# Substitutions in a minibinder against an archaeal DUF2240 protein

The target is an archaeal protein of the DUF2240 family, and the sequence used here may represent one domain of it.

Target sequence: MTSELEVALAQVFAKKGKGELAEKEFVFAASFDLRWFTPKEAQRLLDIGIESELLVLDGDKVKPTFDHRSVKAPSGYKPSPELLRSPTRPKGMFLKLVDKISAEKEVPAKKVISEVNTIQDRMGVETEVAVLIVARSYGIDVGKYLDEIEEGIATRYKKK

Starting minibinder: PSLLRLIARAAGRRARDFIPEETRERLEEVAEERAEEGNTDLEELSDELREVLESDENVTPRGVNLFLNLFMARLVAAGMSQ

The site is a mostly helical surface toward the target's C-terminus. Hydrophobic side chains, including Met123, Val129, Leu132, Ile133, Leu146 and Ile153, lie alongside Tyr157 and the charged Arg122, Arg136 and Glu150. The 82-residue binder meets them mainly with helix 4. Every target residue named here is numbered above 100, so lower numbers always belong to the binder.

All structures and outcomes are computational predictions, untested by experiment. Each variant is made from and compared with the reference, the best design up to that point, beginning with the starting sequence.

## Arg74→Gln + Val76→Ile

Both positions lie on helix 4. Arg74 rests against the target's Leu146 and forms a salt bridge with Glu150, while Val76 contacts Leu132, Ile133 and Arg136. In the computational screen, this pair is predicted to weaken binding.

Gln74 still reaches Glu150, but with a neutral hydrogen bond, and Ile76 keeps the valine's neighbours. Either the lost charge pairing or the extra bulk at 76 could be responsible.

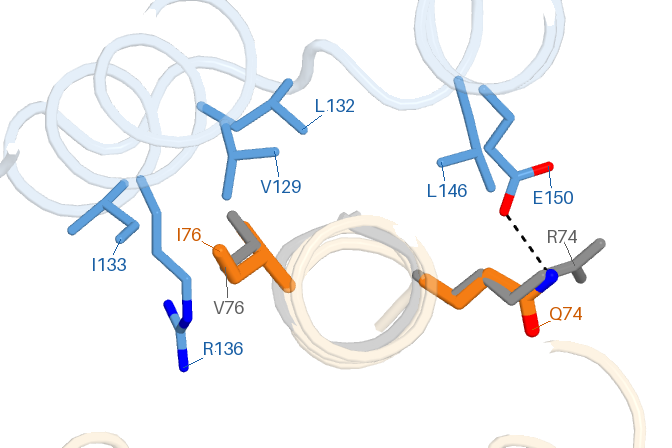
Val76→Ile and Arg74→Gln, with old side chains in gray, new ones in orange, and target residues including Leu132, Ile133 and Glu150 in blue. Dashes in these pictures mark polar contacts in a single prediction; only those that persist from model to model count as bonds in the text.

## Asn69→Leu + Met80→Leu

Asn69, on helix 4, sits among the target's Val125, Glu126, Val129 and Ile153 and hydrogen-bonds to the Glu126 backbone. Met80, in the binder's tail, touches Arg136, Ile140 and Asp141. Introducing the two leucines is expected to lower binding sharply.

Leu69 contacts Glu126, Ile153 and Tyr157 without the hydrogen bond, Leu80 finds no lasting partner, and the binder's Glu43 loses Arg122 and Met123. Leucine's side chain cannot satisfy a polar backbone group, which may unsettle the pose, though the tail could also contribute.

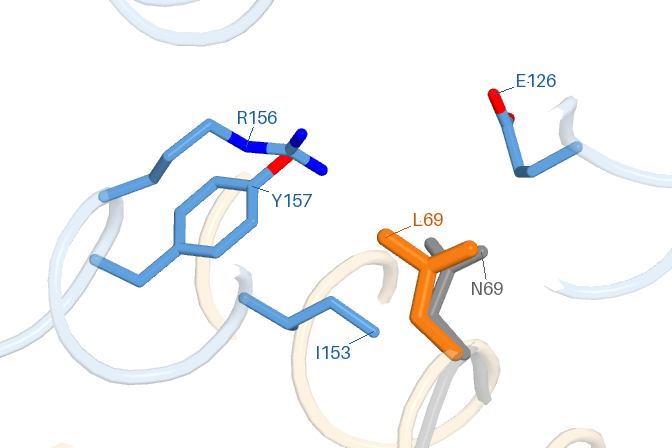
Asn69→Leu near target Glu126, Ile153 and Tyr157, with the old binder overlaid on the new pose.

## Arg14→Met + Met80→Phe

Arg14, on helix 1, pairs with the target's Glu150 but also lies near the like-charged Lys158. Met80 lies against Arg136, Ile140 and Asp141. The computed verdict on binding is that it holds steady, and the reference stays.

Met14 touches Glu150, Phe80 only grazes Arg136, and the binder's Gly79 gains a backbone hydrogen bond to that arginine. Removing an attraction and a repulsion together at 14 may roughly balance out.

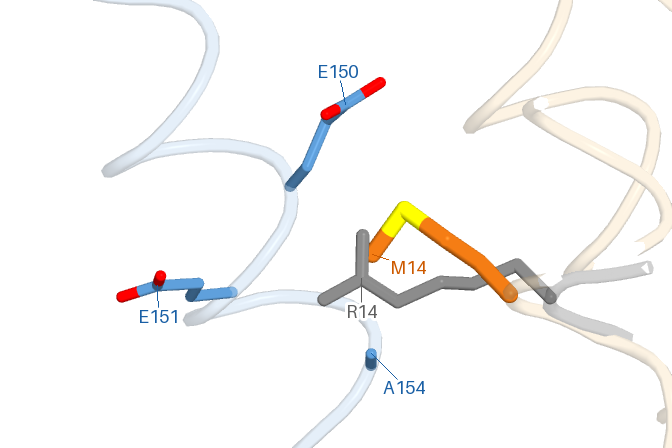
Arg14→Met beside target Glu150, Glu151 and Ala154.

## Val76→Ala + Gln82→Asn

Val76 faces the target's Leu132, Ile133 and Arg136, whereas the terminal Gln82 has no regular partner. Set against the reference, this variant is predicted to bind tighter, and both substitutions are carried forward.

Ala76 keeps Leu132 and Ile133, Asn82 remains free, and the binder's Ala73 now meets Val129. A smaller side chain at 76 plausibly lets the helix settle closer, although the two substitutions are not tested separately.

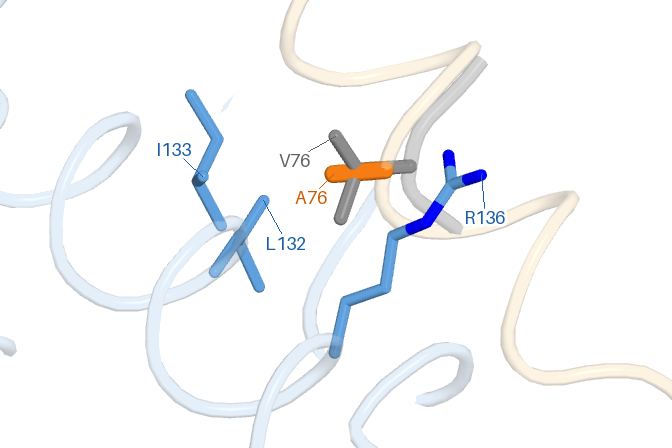
Val76→Ala with target Leu132, Ile133 and Arg136.

## Arg74→Tyr + Ala77→Leu

Arg74 and Ala77, a helical turn apart, both contact the target's Leu146, and the arginine also pairs with Glu150. In this variant, the modelled association is far weaker than in the reference.

Tyr74 offers Glu150 a hydrogen bond in place of the salt bridge, and Leu77 extends to Leu132 and Val142. The added hydrophobic contact apparently cannot repay the lost charge, or the leucine itself props the helix away.

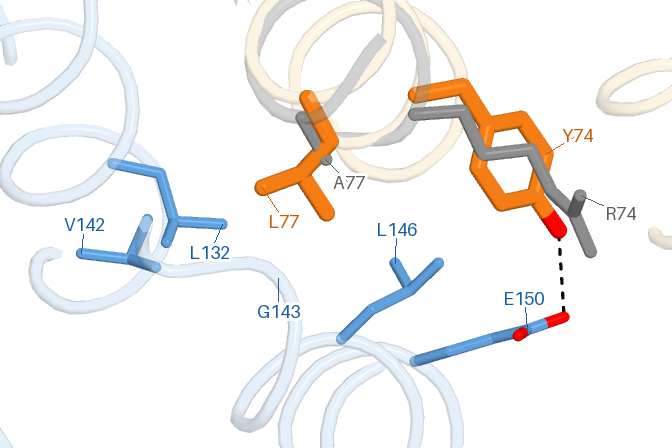
Arg74→Tyr and Ala77→Leu among target Leu132, Val142, Leu146 and Glu150.

## Leu6→Gln + Met72→Gly

Leu6, on helix 1, makes no persistent contact with the target, while Met72 on helix 4 leans against its Met123. The pair is a predicted loss for binding.

Gln6 stays off the interface, and Gly72 merely brushes Val129 and Ile133. Glycine removes hydrophobic surface and tends to destabilize helices, a reasonable explanation, though Gln6 might also disturb the binder's fold.

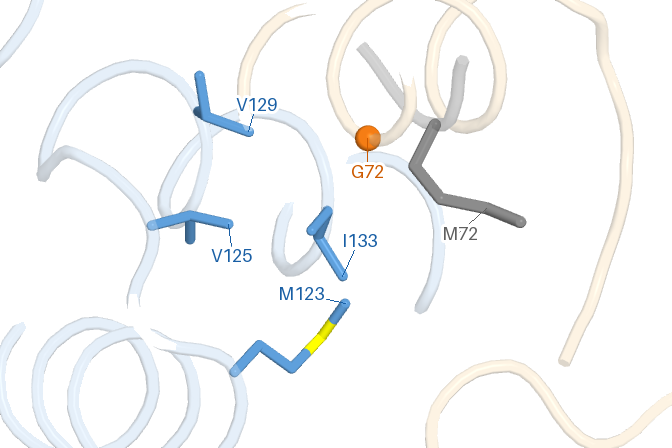
Met72→Gly with target Met123, Val125, Val129 and Ile133.

## Asn39→Asp + Glu44→Ala

Neither Asn39, in a loop, nor Glu44, on helix 3, consistently touches the target. The screen predicts that these substitutions leave binding unchanged, and they are not kept.

The new side chains make no lasting contact either, which probably explains why altering charge here matters so little.

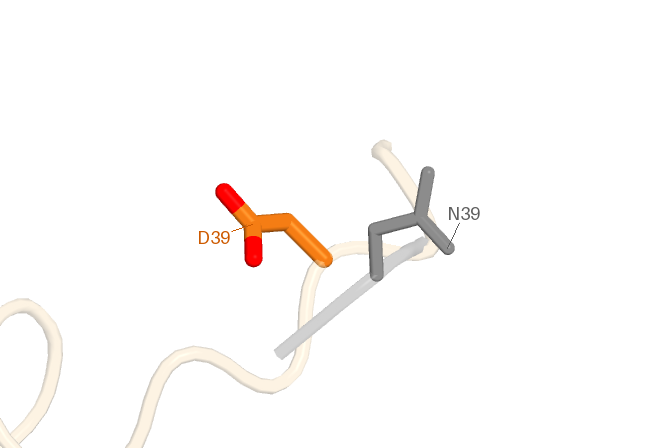
Asn39→Asp, with no target residue near enough to draw.

## Met72→Val + Arg74→Leu

Met72 contacts the target's Met123, and Arg74 engages Leu146 and Glu150. Introducing valine and leucine here is expected to lower binding.

Val72 adds Val125, Val129 and Ile133 to its neighbours, while Leu74 keeps Leu146 but gives up Glu150. The missing salt bridge is a likely cost, and valine's modest helix propensity may add to it.

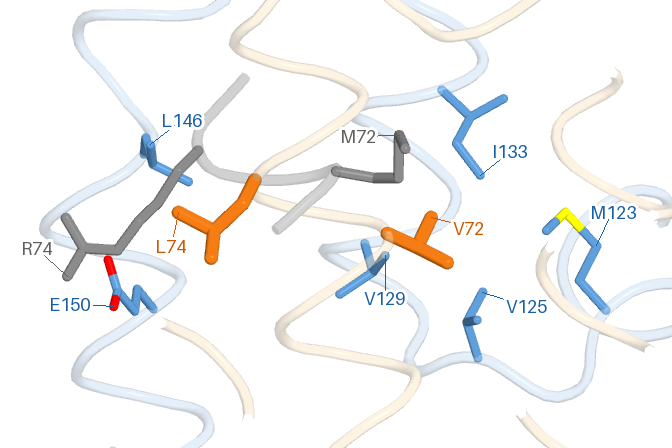
Met72→Val and Arg74→Leu with target Met123, Val129, Leu146 and Glu150.

## Leu75→Ala + Met80→Phe

Leu75, on helix 4, hydrogen-bonds through its backbone to the target's Arg136. Met80 lies across Ala135, Arg136, Ile140 and Asp141. The computed verdict is improved binding, and this variant becomes the reference.

Ala75 has no lasting target contact, Phe80 just skims Arg136, and the backbone hydrogen bond passes to Ala76. These contacts do not readily explain the gain. Phe80 also appears in an earlier neutral pair, which hints at a role for Ala75 without isolating it.

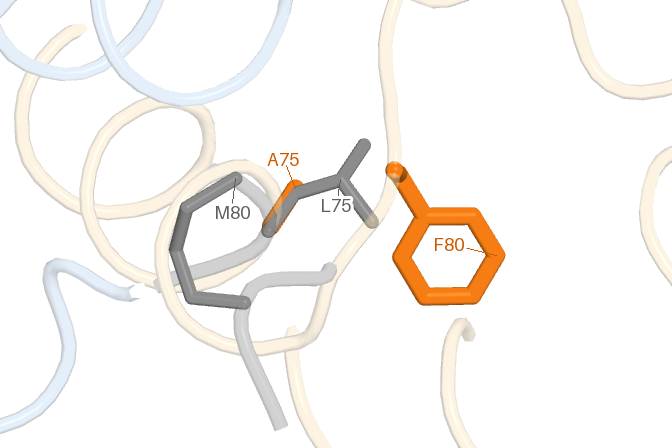
Met80→Phe and Leu75→Ala, with the old binder overlaid on the new pose and no target residue near enough to draw.

## Arg62→Asp + Met72→Ile

Arg62, early in helix 4, lies against the target's Tyr157 and hydrogen-bonds to the backbone of Arg156 and Tyr157. Met72 touches Met123. Compared with the reference, the variant is predicted to bind about equally, and it is not adopted.

Asp62 retains Tyr157 but loses the hydrogen bonds, while Ile72 reaches Met123, Val129 and Ile133. Either those bonds contribute little or the broader hydrophobic contact offsets their loss.

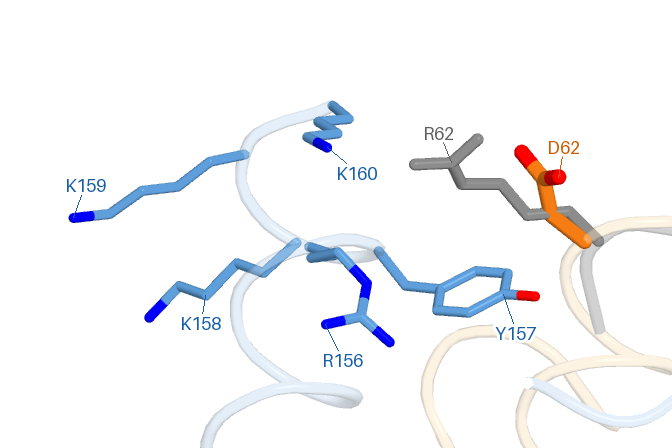
Arg62→Asp beside the target segment from Arg156 to Lys160.

## Arg74→Tyr + Ala76→Arg

Arg74 supplies a salt bridge to the target's Glu150. Ala76 nestles against Leu132 and Ile133, its backbone bonded to Arg136. In this variant, predicted binding is far weaker than in the reference.

The binder cannot be placed reliably, so there are no new contacts to read. A long cation at 76 would probably fit poorly between hydrophobic residues and another arginine, compounding the lost salt bridge.

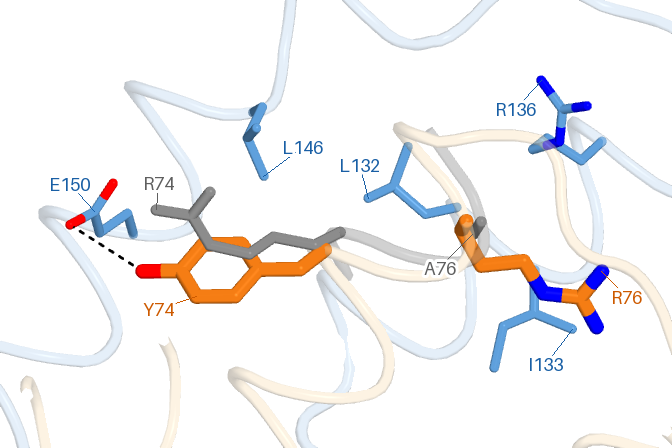
Arg74→Tyr and Ala76→Arg with target Leu132, Ile133, Arg136 and Glu150.

## Asn65→Arg + Asn69→Arg

On helix 4, Asn65 touches the target's Tyr157, and Asn69 bonds to the Glu126 backbone. The double arginine substitution is a large predicted loss for binding.

No dependable binding mode emerges. Arginine is likely too long for the niche that Asn69 occupies among Val125, Val129 and Ile153, but position 65 may share the blame.

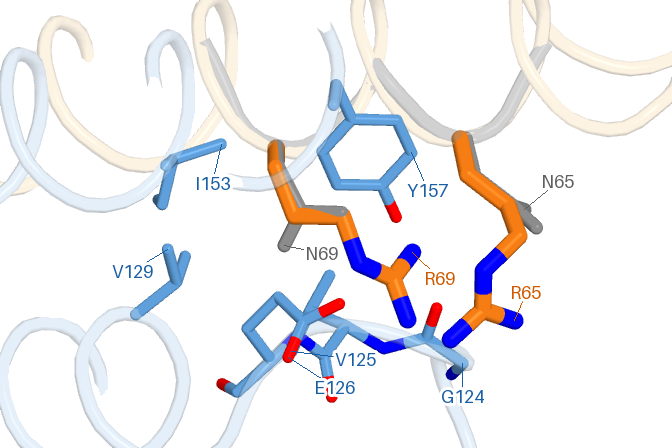
Asn69→Arg and Asn65→Arg overlaid on the earlier design's pose, near target Val125, Glu126 and Tyr157.

## Arg62→Val + Gly79→Tyr

Arg62 bonds to the target backbone at Arg156 and Tyr157, and Gly79 in the tail makes glancing contact with Arg136. In the screen, this combination is predicted to weaken binding.

Val62 scarcely reaches Tyr157. Tyr79 lies against Arg136, and Ala76 loses its hydrogen bond to that residue. Since the Asp62 variant gives up the same bonds at 62 without a net penalty, disruption around Arg136 or valine's poor fit may matter more.

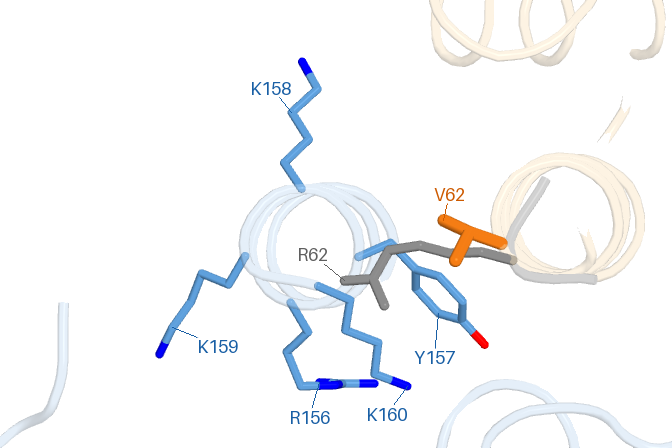
Arg62→Val beside target Arg156, Tyr157 and Lys158.

## Asn69→Arg + Arg74→Asn

Asn69 holds the target's Glu126 backbone, and Arg74 pairs with Glu150. Introducing both substitutions is expected to lower binding greatly.

The pose is too uncertain to assign contacts. Disturbing both polar attachments presumably leaves little to fix the register of helix 4.

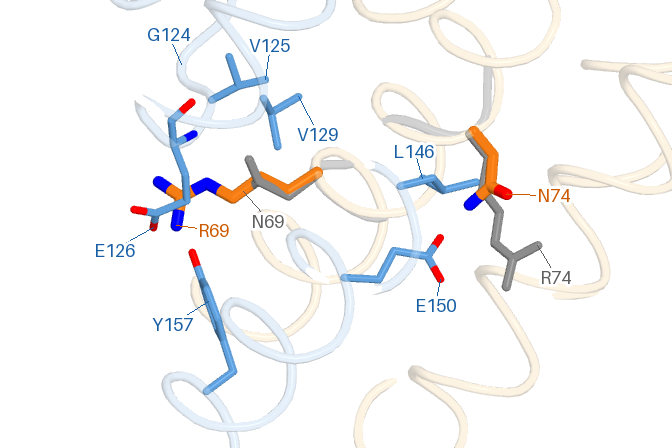
Asn69→Arg and Arg74→Asn overlaid on the earlier design's pose, with target Glu126, Val129, Leu146 and Glu150.

## Leu66→Arg + Ala77→Ser

These helix 4 residues make hydrophobic contacts, Leu66 with the target's Tyr157 and Ala77 with Leu146. The computed verdict is that binding worsens.

Arg66 contacts Ala154 and Tyr157 and hydrogen-bonds to their backbone, while Ser77 stays against Leu146. The new bonds may not repay the cost of stripping water from polar groups at these positions.

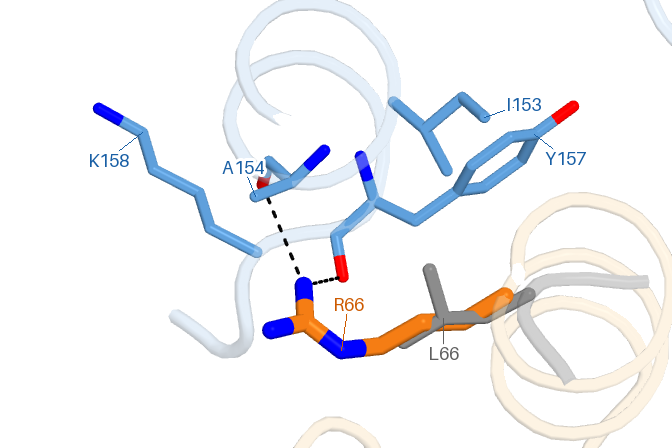
Leu66→Arg with target Ile153, Ala154, Tyr157 and Lys158.

## Asn69→Lys + Ala77→Ile

Asn69 is tucked against the target loop carrying Val125 and Glu126, and Ala77 sits on Leu146. Against the reference, this variant is predicted to bind far more weakly.

The modelling settles on no trustworthy arrangement. Lysine cannot reproduce the short amide's geometry, and a branched isoleucine may crowd Leu146, so either could be responsible.

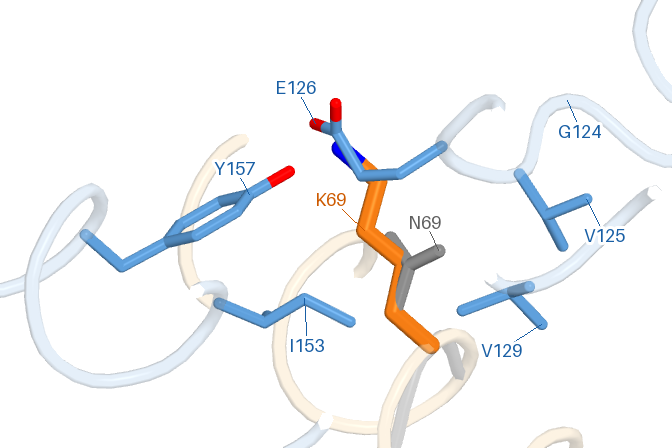
Asn69→Lys overlaid on the earlier design's pose, near target Val125, Glu126, Val129 and Ile153.

## Ala73→Met + Ala77→Leu

These alanines occupy successive turns of helix 4, facing the target's Val129 and Leu146 respectively. In this variant, the modelled interaction is much weaker than in the reference.

Met73 spreads to Leu132, Leu146, Ile149 and Glu150, and Leu77 to Arg136 and Val142. Meanwhile Ala76 loses Leu132, and Arg74 no longer lies snugly against Glu150. The larger side chains seem to gain their contacts by displacing their neighbours.

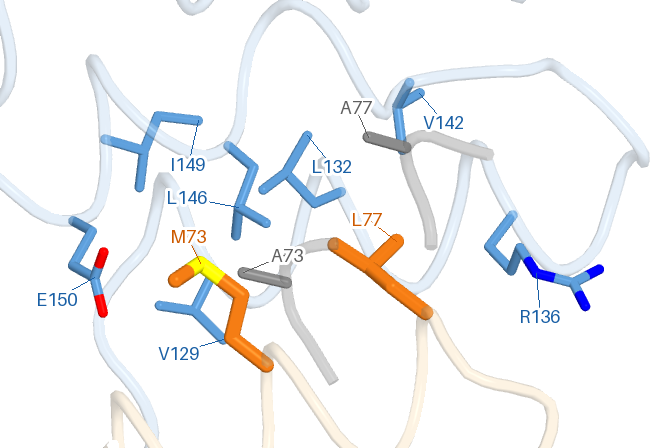
Ala73→Met and Ala77→Leu among target Val129, Leu132, Arg136, Leu146 and Glu150.

## Leu66→Gln + Phe80→Tyr

Leu66 rests on the target's Tyr157, and Phe80 lightly touches Arg136. This pair is a predicted loss for binding.

Gln66 trades the ring contact for hydrogen bonds to the Ile153 and Ala154 backbone, and Arg62 loses its bond to Arg156. Tyr80 remains marginal. Together with the Arg66 variant, this suggests that position 66 is better kept hydrophobic.

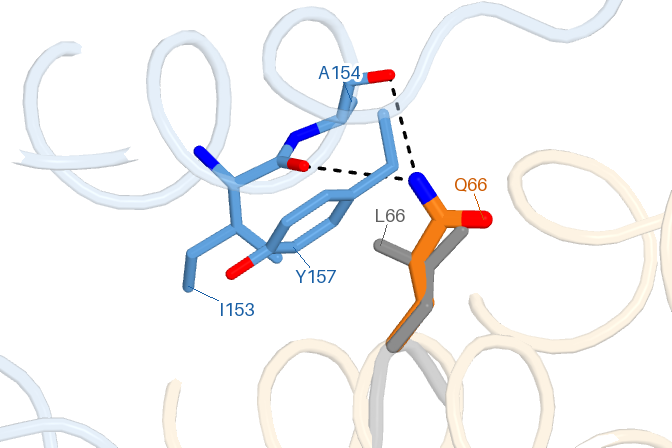
Leu66→Gln near target Ile153, Ala154 and Tyr157, with the old binder overlaid on the new pose.

## The resulting design and what the target wants

The best design carries Leu75→Ala + Val76→Ala + Met80→Phe + Gln82→Asn. It is predicted to bind better than the starting design, with a confidently modelled interface.

Final sequence: PSLLRLIARAAGRRARDFIPEETRERLEEVAEERAEEGNTDLEELSDELREVLESDENVTPRGVNLFLNLFMARAAAAGFSN

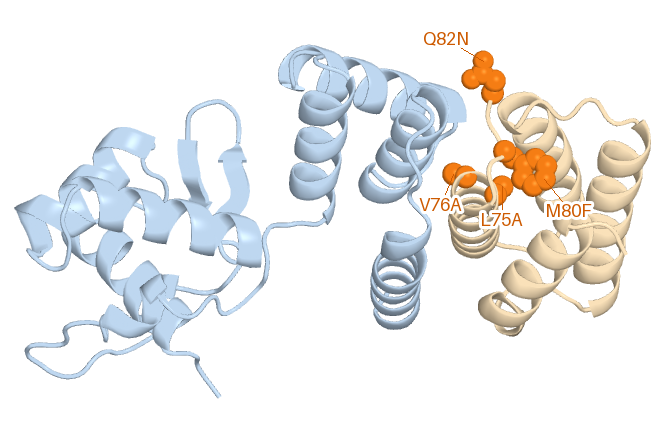
The whole final complex, with the target in pale blue, the binder in pale orange and side chains that differ from the start as orange spheres.

Because every variant changes two residues, preferences at single positions are inferences. The predictions favor a closely seated helix 4, with alanines at 73, 76 and 77 facing the target's Val129, Leu132, Ile133 and Leu146. They also favor a short amide at 69 for the Glu126 backbone and an arginine at 74 for Glu150. Every variant that replaces Asn69 or Arg74 fares worse, and those replacing Asn69 always by a wide margin.

Around this core, the predictions favor leucine at 66 against Tyr157 and a substantial hydrophobic residue at 72, methionine or perhaps isoleucine, against Met123. Arg14, Glu43, Arg50 and Arg62 add polar contacts in the final model, though Arg14 and Arg62 are each replaced in one variant without a net predicted cost.

The changes to avoid are bulk at 73, 76 or 77, a hydrophobic or long charged side chain at 69, loss of the positive charge at 74, polar residues at 66 and glycine at 72. On this surface, extra contacts often accompany weaker predicted binding, and a close fit that preserves the polar attachments appears to count for more.